Nanobody design against a BrnT family toxin

This site asks a binder to solve two chemical problems at once. An exposed strand offers backbone hydrogen bonds among acidic side chains, while a nearby helix mixes small and hydrophobic residues with charges of both signs. The target is a BrnT family toxin from Alphaproteobacteria, and the binder is a nanobody. All structures and outcomes here are model predictions, with no experimental measurement behind them.

Target sequence: MKIEYDEAKRLKILKERGLDLRESTEVLAGVYAEIEDARKDYGEARYRVWGFLRGRRVMLVWTPRGNAHRIITMRYAHEQEHEAIFRTLD

Starting nanobody: QVQLQESGGGLVQPGGSLRLSCSASGSTSGIYVMGWYRQALGKQRELVANINRRGRTFYIDSVKGRFTISRDNAKNMVYLQMNSLKPEDTAVYFCNALTRNSGRPNLFFAYWGQGTQVTVSS

This is the structural model for those sequences.
Amino acid sequence: MKIEYDEAKRLKILKERGLDLRESTEVLAGVYAEIEDARKDYGEARYRVWGFLRGRRVMLVWTPRGNAHRIITMRYAHEQEHEAIFRTLD
Amino acid sequence: QVQLQESGGGLVQPGGSLRLSCSASGSTSGIYVMGWYRQALGKQRELVANINRRGRTFYIDSVKGRFTISRDNAKNMVYLQMNSLKPEDTAVYFCNALTRNSGRPNLFFAYWGQGTQVTVSS
């Protein structure tokens, strides 16, 4: 899997949240639910992914760039929002 | 395509109640989850509650015990009963529906209504 990201944003997120955007490949290799939004406000598709990193609940956002996933952001997910998306889809 | 239409918003005093309704039309047989999100001025849209086809519900902590989500699958309706309203509940409330991509079991598509304003003010 090919990923890309803004390096300055990767460093900021790593400093502020303790999450490295490079670790998104582990999230996408695991169990996840992916939601494409019907709104096309950005002129390109955006996907929200509810998954896991090292047993912790995370949410990441990506957009296509050719064959790559451009990772926009990643954060720890509040348990309630993750459960609301992941588990109610059963 | 799924179209969603909200109704039931308005102005209410603190401690009051409102009931929001959302009607789904179009290709509704694929809807797995319906729910409500809200967006206060200057904030990001946040989940309030959702409900799956079997009636399993989720609520964020700030609304538990005050809000009740319910669903009528035969009519493709979802409702949000909002009791004991507070000024911090003031927001545009959006109906949401998630449909499953038929060929991709972990990929879902989200549809949104245009929103209904709820204002809690004395």

Numbering is sequential along each chain, without an antibody scheme. The binder's CDR3 loop pairs with the target strand around Glu34 to Glu36, while CDR1, CDR2 and nearby framework meet the target helix from Gln80 to Leu89. Every design changes the binder and is compared with the current lead, initially the starting nanobody.

The first design combines Phe58Lys in CDR2 with Leu107Arg in CDR3. Phe58 rests on the target's Glu83 and Ala84, and Leu107 on its Glu34 and Tyr47. The variant is predicted to bind less favorably than the current lead. No reliable pose emerges, suggesting that positive charges near these glutamates may not replace hydrophobic packing.

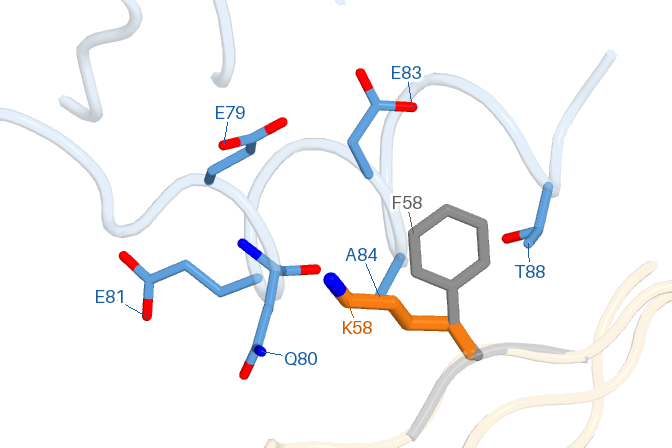
Phe58Lys, laid onto the earlier pose near target Glu83 and Ala84, with the old side chain gray, the new one orange and target residues blue. Dashes in these pictures mark polar contacts in a single prediction; the text counts only contacts that most of the models share.

Leu98Glu and Tyr111Ile alter CDR3 residues that touch the target's Ile35 and Ala38, respectively. As a result, predicted affinity decreases sharply. The binder cannot be placed with confidence, and pressing a carboxylate against isoleucine is a plausible cost.

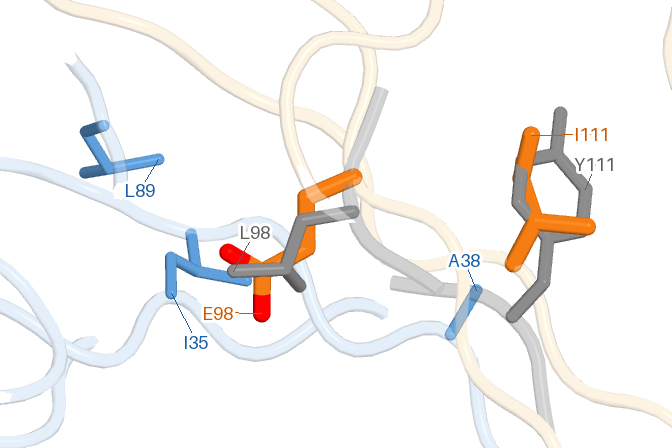
Leu98Glu and Tyr111Ile with target Ile35, Ala38 and Leu89.

Tyr32Phe and Val33Thr in CDR1 come with Tyr111Asp. The binder's Tyr32 grazes target Leu89, Val33 lies against target Thr88 and Leu89, and Tyr111 meets target Ala38. Predicted binding stays about level, so the lead stands. Phe32 settles onto Leu89 while Thr33 loosens, Asp111 finds no lasting partner, and binder Trp112 leaves target Arg39. Gains and losses may cancel, but the ring at 111 appears dispensable here.

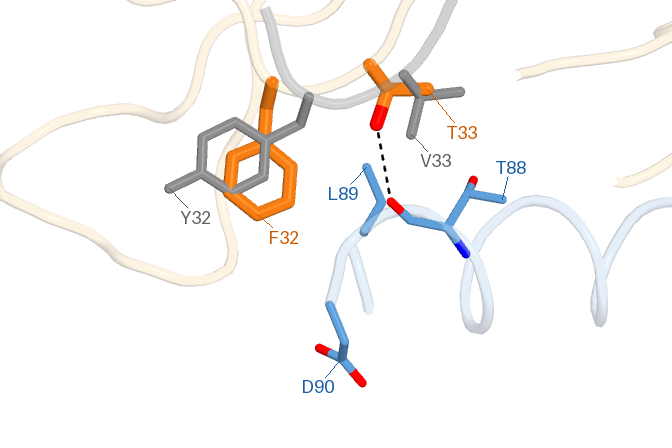
Tyr32Phe and Val33Thr with target Thr88, Leu89 and Asp90.

Asn106Phe and Leu107Val change the stretch of CDR3 beside the strand. Asn106 touches target Tyr32 and pairs its backbone with target Glu34, while Leu107 covers target Glu34 and Tyr47. In this binder, the pair reduces predicted binding. The pose is uncertain, though the shorter valine may fall short of Tyr47.

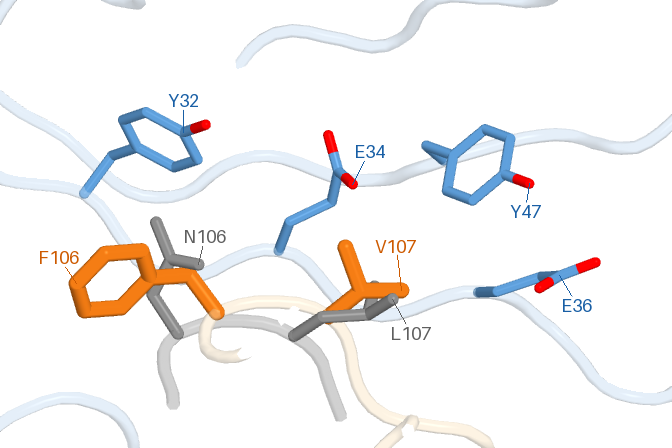
Asn106Phe and Leu107Val with target Tyr32, Glu34, Glu36 and Tyr47.

Arg100Tyr and Tyr111Val replace a CDR3 arginine that brushes target Leu89 and the ring on target Ala38. The short version is that binding is predicted to be worse. There is no dependable pose to explain why, or to separate the two changes.

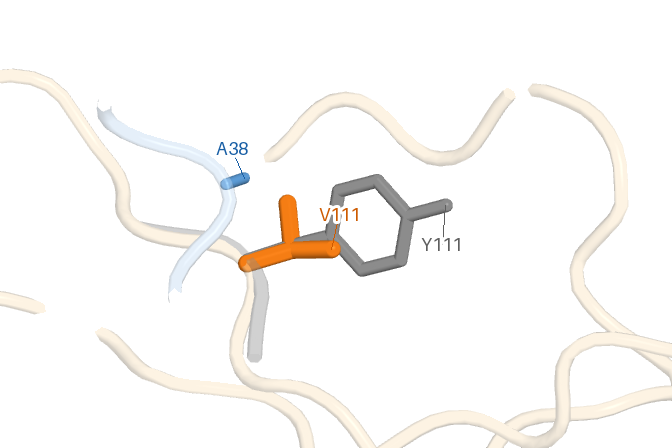
Tyr111Val, laid onto the earlier pose beside target Ala38.

The next design carries Arg56Phe, Phe58Leu and Tyr111His. Arg56 in CDR2 lies against target Arg87 despite their like charges, Phe58 covers target Glu83 and Ala84, and Tyr111 touches target Ala38. Compared with the current lead, it shows a loss of predicted affinity. Its placement is unresolved, but any relief of repulsion seems insufficient to offset the other effects.

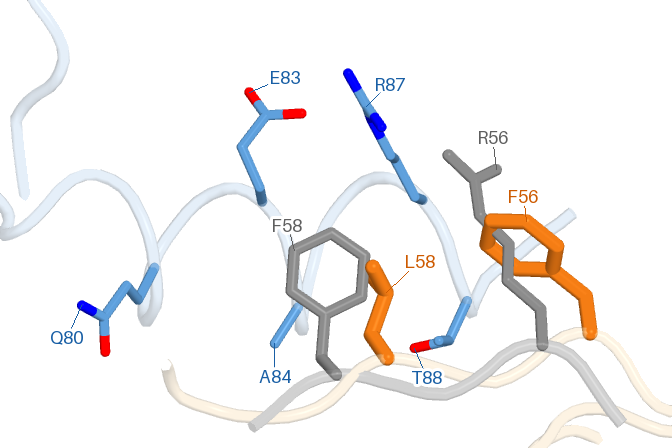
Phe58Leu and Arg56Phe with target Gln80, Glu83, Ala84 and Arg87.

Asn52Trp and Ala110Leu enlarge two small residues. Asn52 in CDR2 sits on target Thr88, and Ala110 pairs its backbone with target Glu36 and Ala38. The variant is computed to bind far less favorably than the current lead. No convincing pose forms, perhaps because tryptophan crowds the end of the helix.

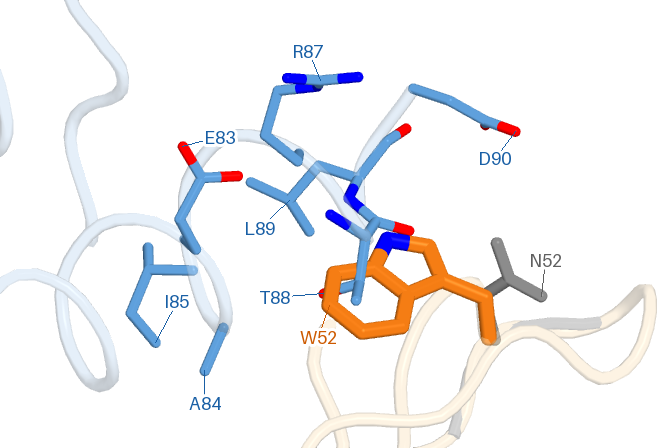
Asn52Trp, laid onto the earlier pose near target Arg87, Thr88 and Leu89.

Tyr59Asn changes a CDR2 residue without a stable target contact, and Phe109Ile a CDR3 residue resting on target Glu36. With these changes, predicted affinity increases, and both carry forward in a new lead. Ile109 touches target Ala38 as well as Glu36, Asn59 stays free, and binder Leu47 leaves target Ala84. A beta-branched residue may suit the strand pairing, although its effect is not isolated.

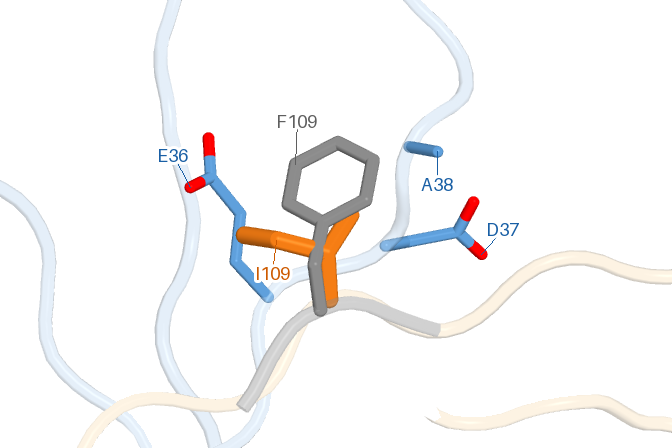
Phe109Ile with target Glu36, Asp37 and Ala38.

Arg56Val comes with Arg104Lys. In the current lead, Arg56 lies on target Arg87 and hydrogen bonds to its backbone, while Arg104 in CDR3 forms a salt bridge with target Glu34. Modelled binding stays roughly level, and neither change is kept. Lys104 preserves the bridge, Val56 only skims the helix, and binder Ile109 leaves target Glu36. Less repulsion at 56 may balance the lost contacts.

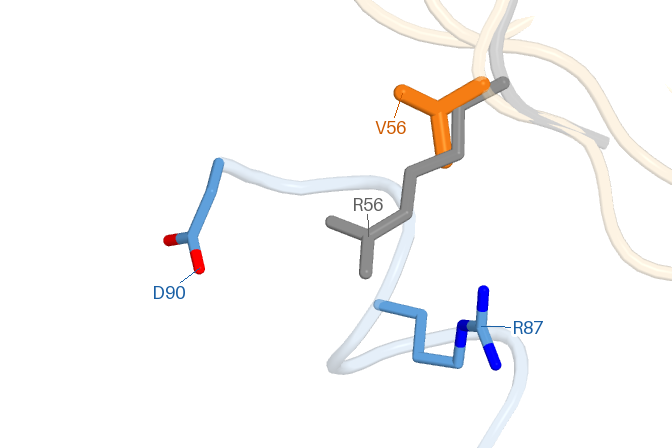
Arg56Val with target Arg87 and Asp90.

Asn52Asp and Phe108Val touch both halves of the site. Asn52 hydrogen bonds to the backbone of target Thr88, while Phe108 pairs with the backbone of target Glu34 and Glu36 and packs against target Leu89. Together they greatly reduce predicted binding. No pose is trustworthy, but aspartate lacks the amide's hydrogen bond donor, and valine lacks the ring's reach.

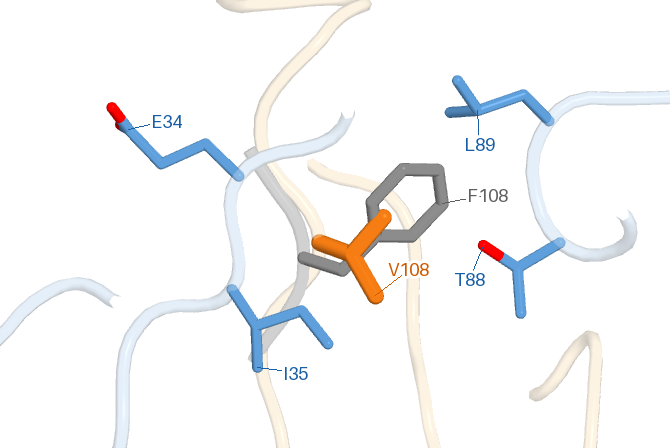
Phe108Val with target Glu34, Ile35, Thr88 and Leu89.

Thr28Ile changes a CDR1 residue clear of the target, and Ala110Glu the alanine paired with target Glu36 and Ala38. In short, the prediction is better binding, and this becomes the current lead. Glu110 lies against target Ile35 and forms a salt bridge with target Arg48, while binder Asn52 gains a hydrogen bond to target Asp90. Since Ile28 remains out of contact, the bridge is the likelier explanation.

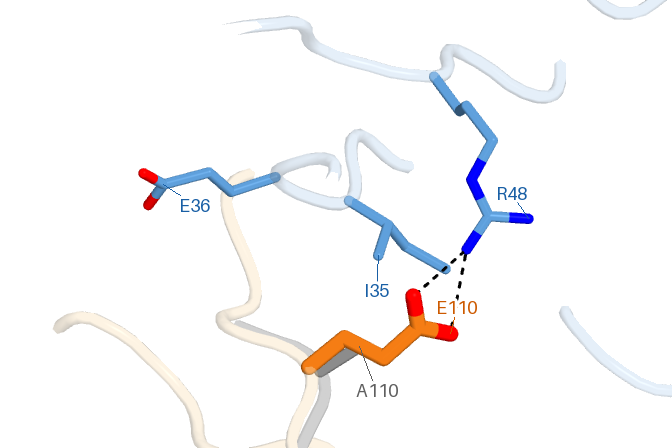
Ala110Glu with target Ile35, Glu36 and Arg48.

The next design combines Thr57Ser, Phe108Val and Glu110Tyr. Thr57 in CDR2 grazes target Arg87 and Thr88, Phe108 links the strand to target Leu89, and Glu110 bridges to target Arg48. Against the current lead, predicted affinity shows a large loss. The pose is again undefined. Tyrosine cannot keep the salt bridge, and the recurrence of Val108 in a steep decline casts suspicion on it.

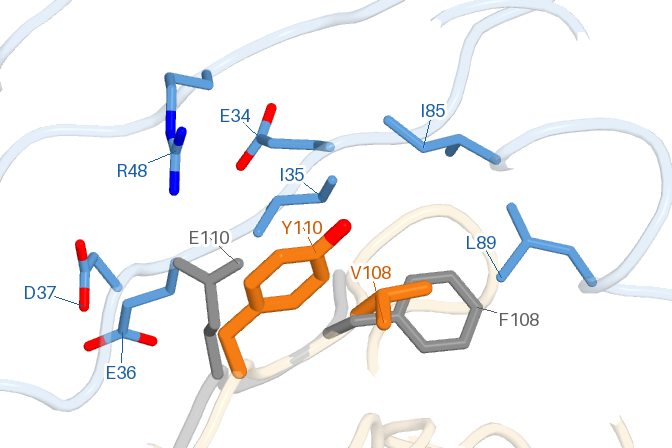
Glu110Tyr and Phe108Val with target Glu34, Ile35, Arg48 and Leu89.

Val33Leu and Phe58Tyr each add a little bulk. Val33 touches target Thr88, and Phe58 spans target Gln80, Glu83, Ala84 and Arg87. In simulations, this variant is predicted to bind less favorably than the current lead. Leu33 keeps Thr88, but Tyr58 retains only Ala84 and Arg87, and binder Asn52 loses its bond to target Asp90. The added hydroxyl may shift the ring on the helix.

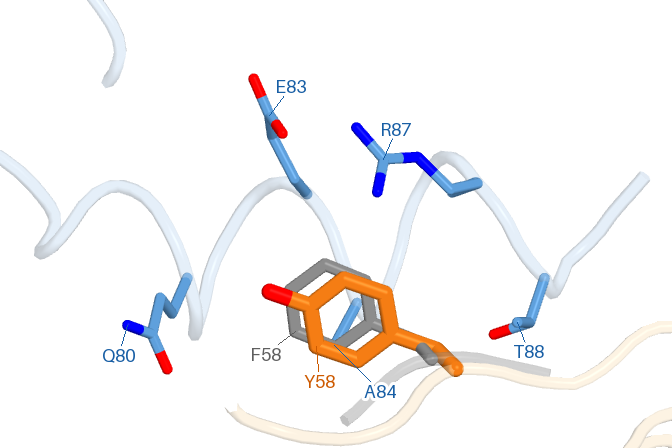
Phe58Tyr with target Gln80, Glu83, Ala84 and Arg87.

Gly30Ser and Tyr32Asn are both in CDR1, where Gly30 has no regular partner and the binder's Tyr32 now rests on target Leu89. As a result, computed affinity increases, and both join the lead. Ser30 stays off the target, and Asn32 only brushes target Thr88, Leu89 and Asp90. These contacts do not explain the gain.

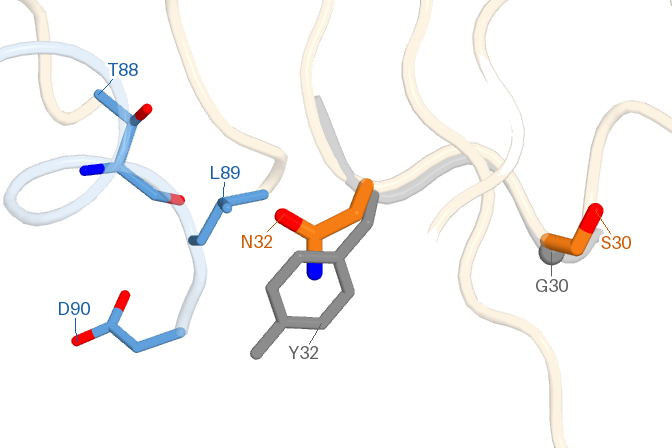
Tyr32Asn and Gly30Ser with target Thr88, Leu89 and Asp90.

Phe58Asp and Asn106Gln replace the ring on target Gln80, Glu83 and Ala84 and the amide beside target Tyr32 and Glu34. Predicted binding drops steeply. Gln106 keeps the old contacts, while Asp58 holds Ala84 and forms a salt bridge with target Arg87. Binder Asp61 gains a hydrogen bond to target Gln80, but binder Ile60 leaves that residue and binder Asn50 loses its bond to the Ala84 backbone. The new polar contacts apparently cannot repay the lost packing.

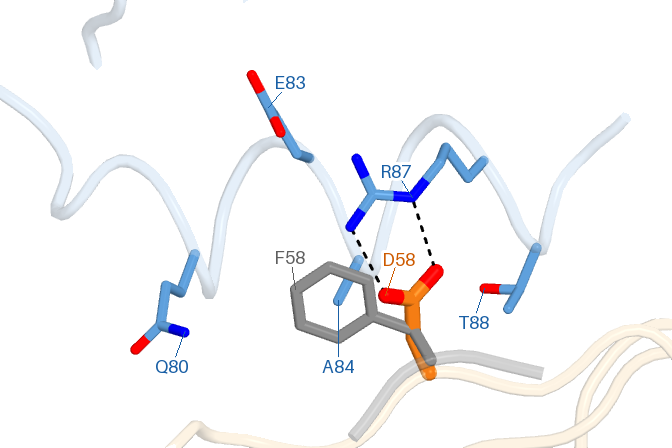
Phe58Asp with target Gln80, Glu83, Ala84 and Arg87.

Phe58Thr and Asn106Arg revisit the same residues, which face the target's helix and its Tyr32 and Glu34, respectively. In this binder, they reduce modelled binding. Arg106 keeps its contacts and adds a hydrogen bond to the backbone of target Gly30, and binder Asp61 again bonds to target Gln80. Thr58 touches only target Ala84, so reduced coverage of the helix is the likelier cause.

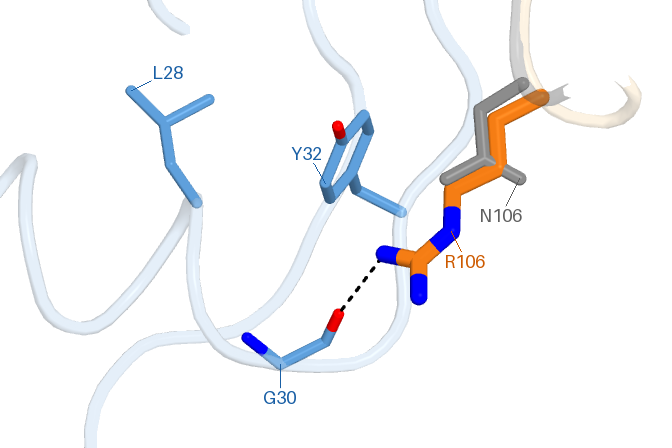
Asn106Arg with target Leu28, Gly30 and Tyr32.

Asn52Thr comes with Asn59Tyr, which restores the starting residue. Asn52 hydrogen bonds to target Asp90 and the backbone of target Thr88, whereas Asn59 just reaches target Gln80. The short version is much worse predicted binding. Neither replacement holds a contact. Binder Phe108 gains target Thr88, but binder Asn50 loses it and binder Val33 leaves target Leu89. Asn52 probably organizes this patch in a way threonine cannot.

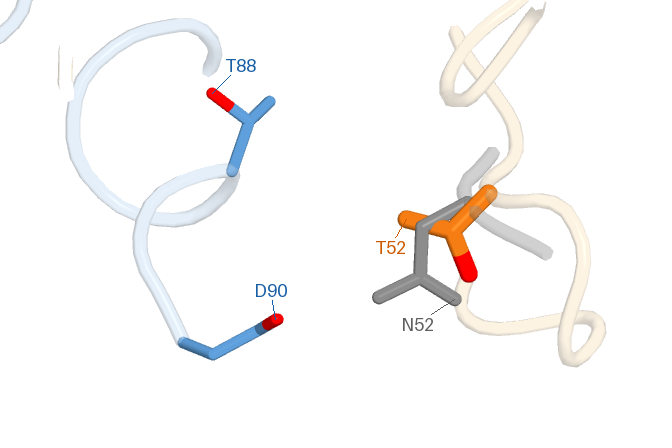
Asn52Thr with target Thr88 and Asp90.

Thr57Ala, Thr99Val and Asn106Lys come together. Thr57 skims target Arg87, Thr99 in CDR3 has no lasting contact, and Asn106 meets target Tyr32 and the Glu34 backbone. Compared with the current lead, the design shows a gain in predicted affinity and takes its place. Contacts at the changed positions stay the same, but binder Arg100 gains a hydrogen bond to the backbone of target Leu89. CDR3 may be better seated, though no single change can be credited.

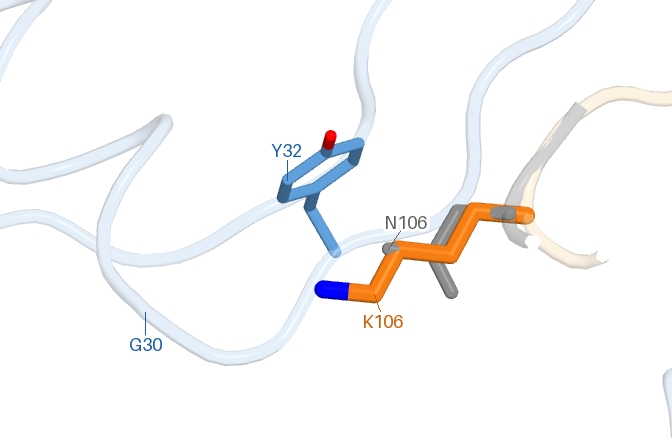
Asn106Lys with target Gly30 and Tyr32.

Arg54Leu, Phe58Leu and Leu98Met change the CDR2 arginine bonded to the backbone of target Asp90, the ring on the helix, and the leucine on target Ile35. The variant is expected to bind less favorably than the current lead. Met98 adds target Leu89 and binder Asp61 bonds to target Gln80, but Leu54 loses contact and Leu58 no longer reaches Gln80. The CDR2 losses probably outweigh the additions.

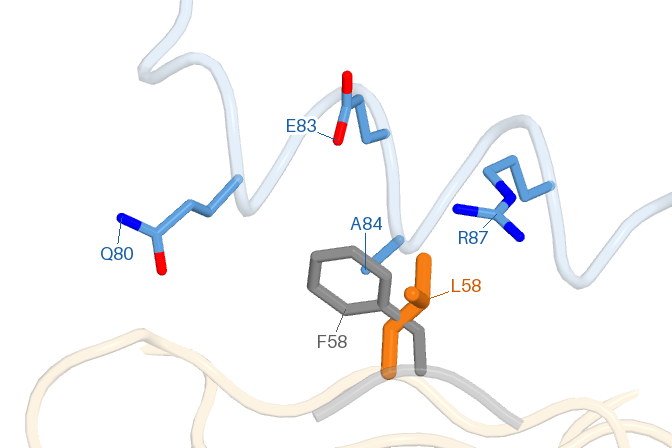
Phe58Leu with target Gln80, Glu83, Ala84 and Arg87.

The best design overall therefore carries Thr28Ile, Gly30Ser, Tyr32Asn, Thr57Ala, Tyr59Asn, Thr99Val, Asn106Lys, Phe109Ile and Ala110Glu. It is predicted to bind far better than the starting nanobody, with a confidently modelled interface.

Final nanobody: QVQLQESGGGLVQPGGSLRLSCSASGSISSINVMGWYRQALGKQRELVANINRRGRAFNIDSVKGRFTISRDNAKNMVYLQMNSLKPEDTAVYFCNALVRNSGRPKLFIEYWGQGTQVTVSS

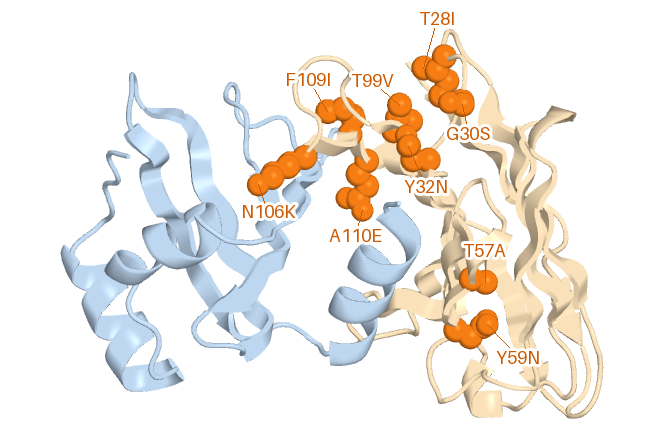
The final complex, with the target pale blue, the binder pale orange and side chains that differ from the start as orange spheres.

Along the target strand, the predictions favor CDR3 backbone pairing with Glu34 and Glu36, supported by hydrophobic side chains: binder Leu98 on target Ile35, Leu107 on target Tyr47, Phe108 on target Leu89 and Ile109 on target Ala38. Charge suits places with a partner in reach, with binder Glu110 meeting target Arg48 and a basic residue at 104 meeting target Glu34. Binder position 106 keeps its backbone pairing with several long polar side chains.

On the helix, the predictions favor binder Phe58 spread across target Gln80, Glu83, Ala84 and Arg87, and binder Asn50, Asn52 and Val33 gathered around target Thr88. Binder Arg54 and Arg100 add hydrogen bonds to the backbone at the helix end.

Because the changes always come in groups, the cautions are inferences. Every design replacing binder Phe58, Asn52, Leu98, Leu107 or Phe108 is predicted to bind worse, and much worse for Asn52 and Phe108. The predictions argue against shrinking the ring at 108, putting leucine or tyrosine at 110, or trading a well-packed hydrophobic side chain for a charge, even where a salt bridge can form.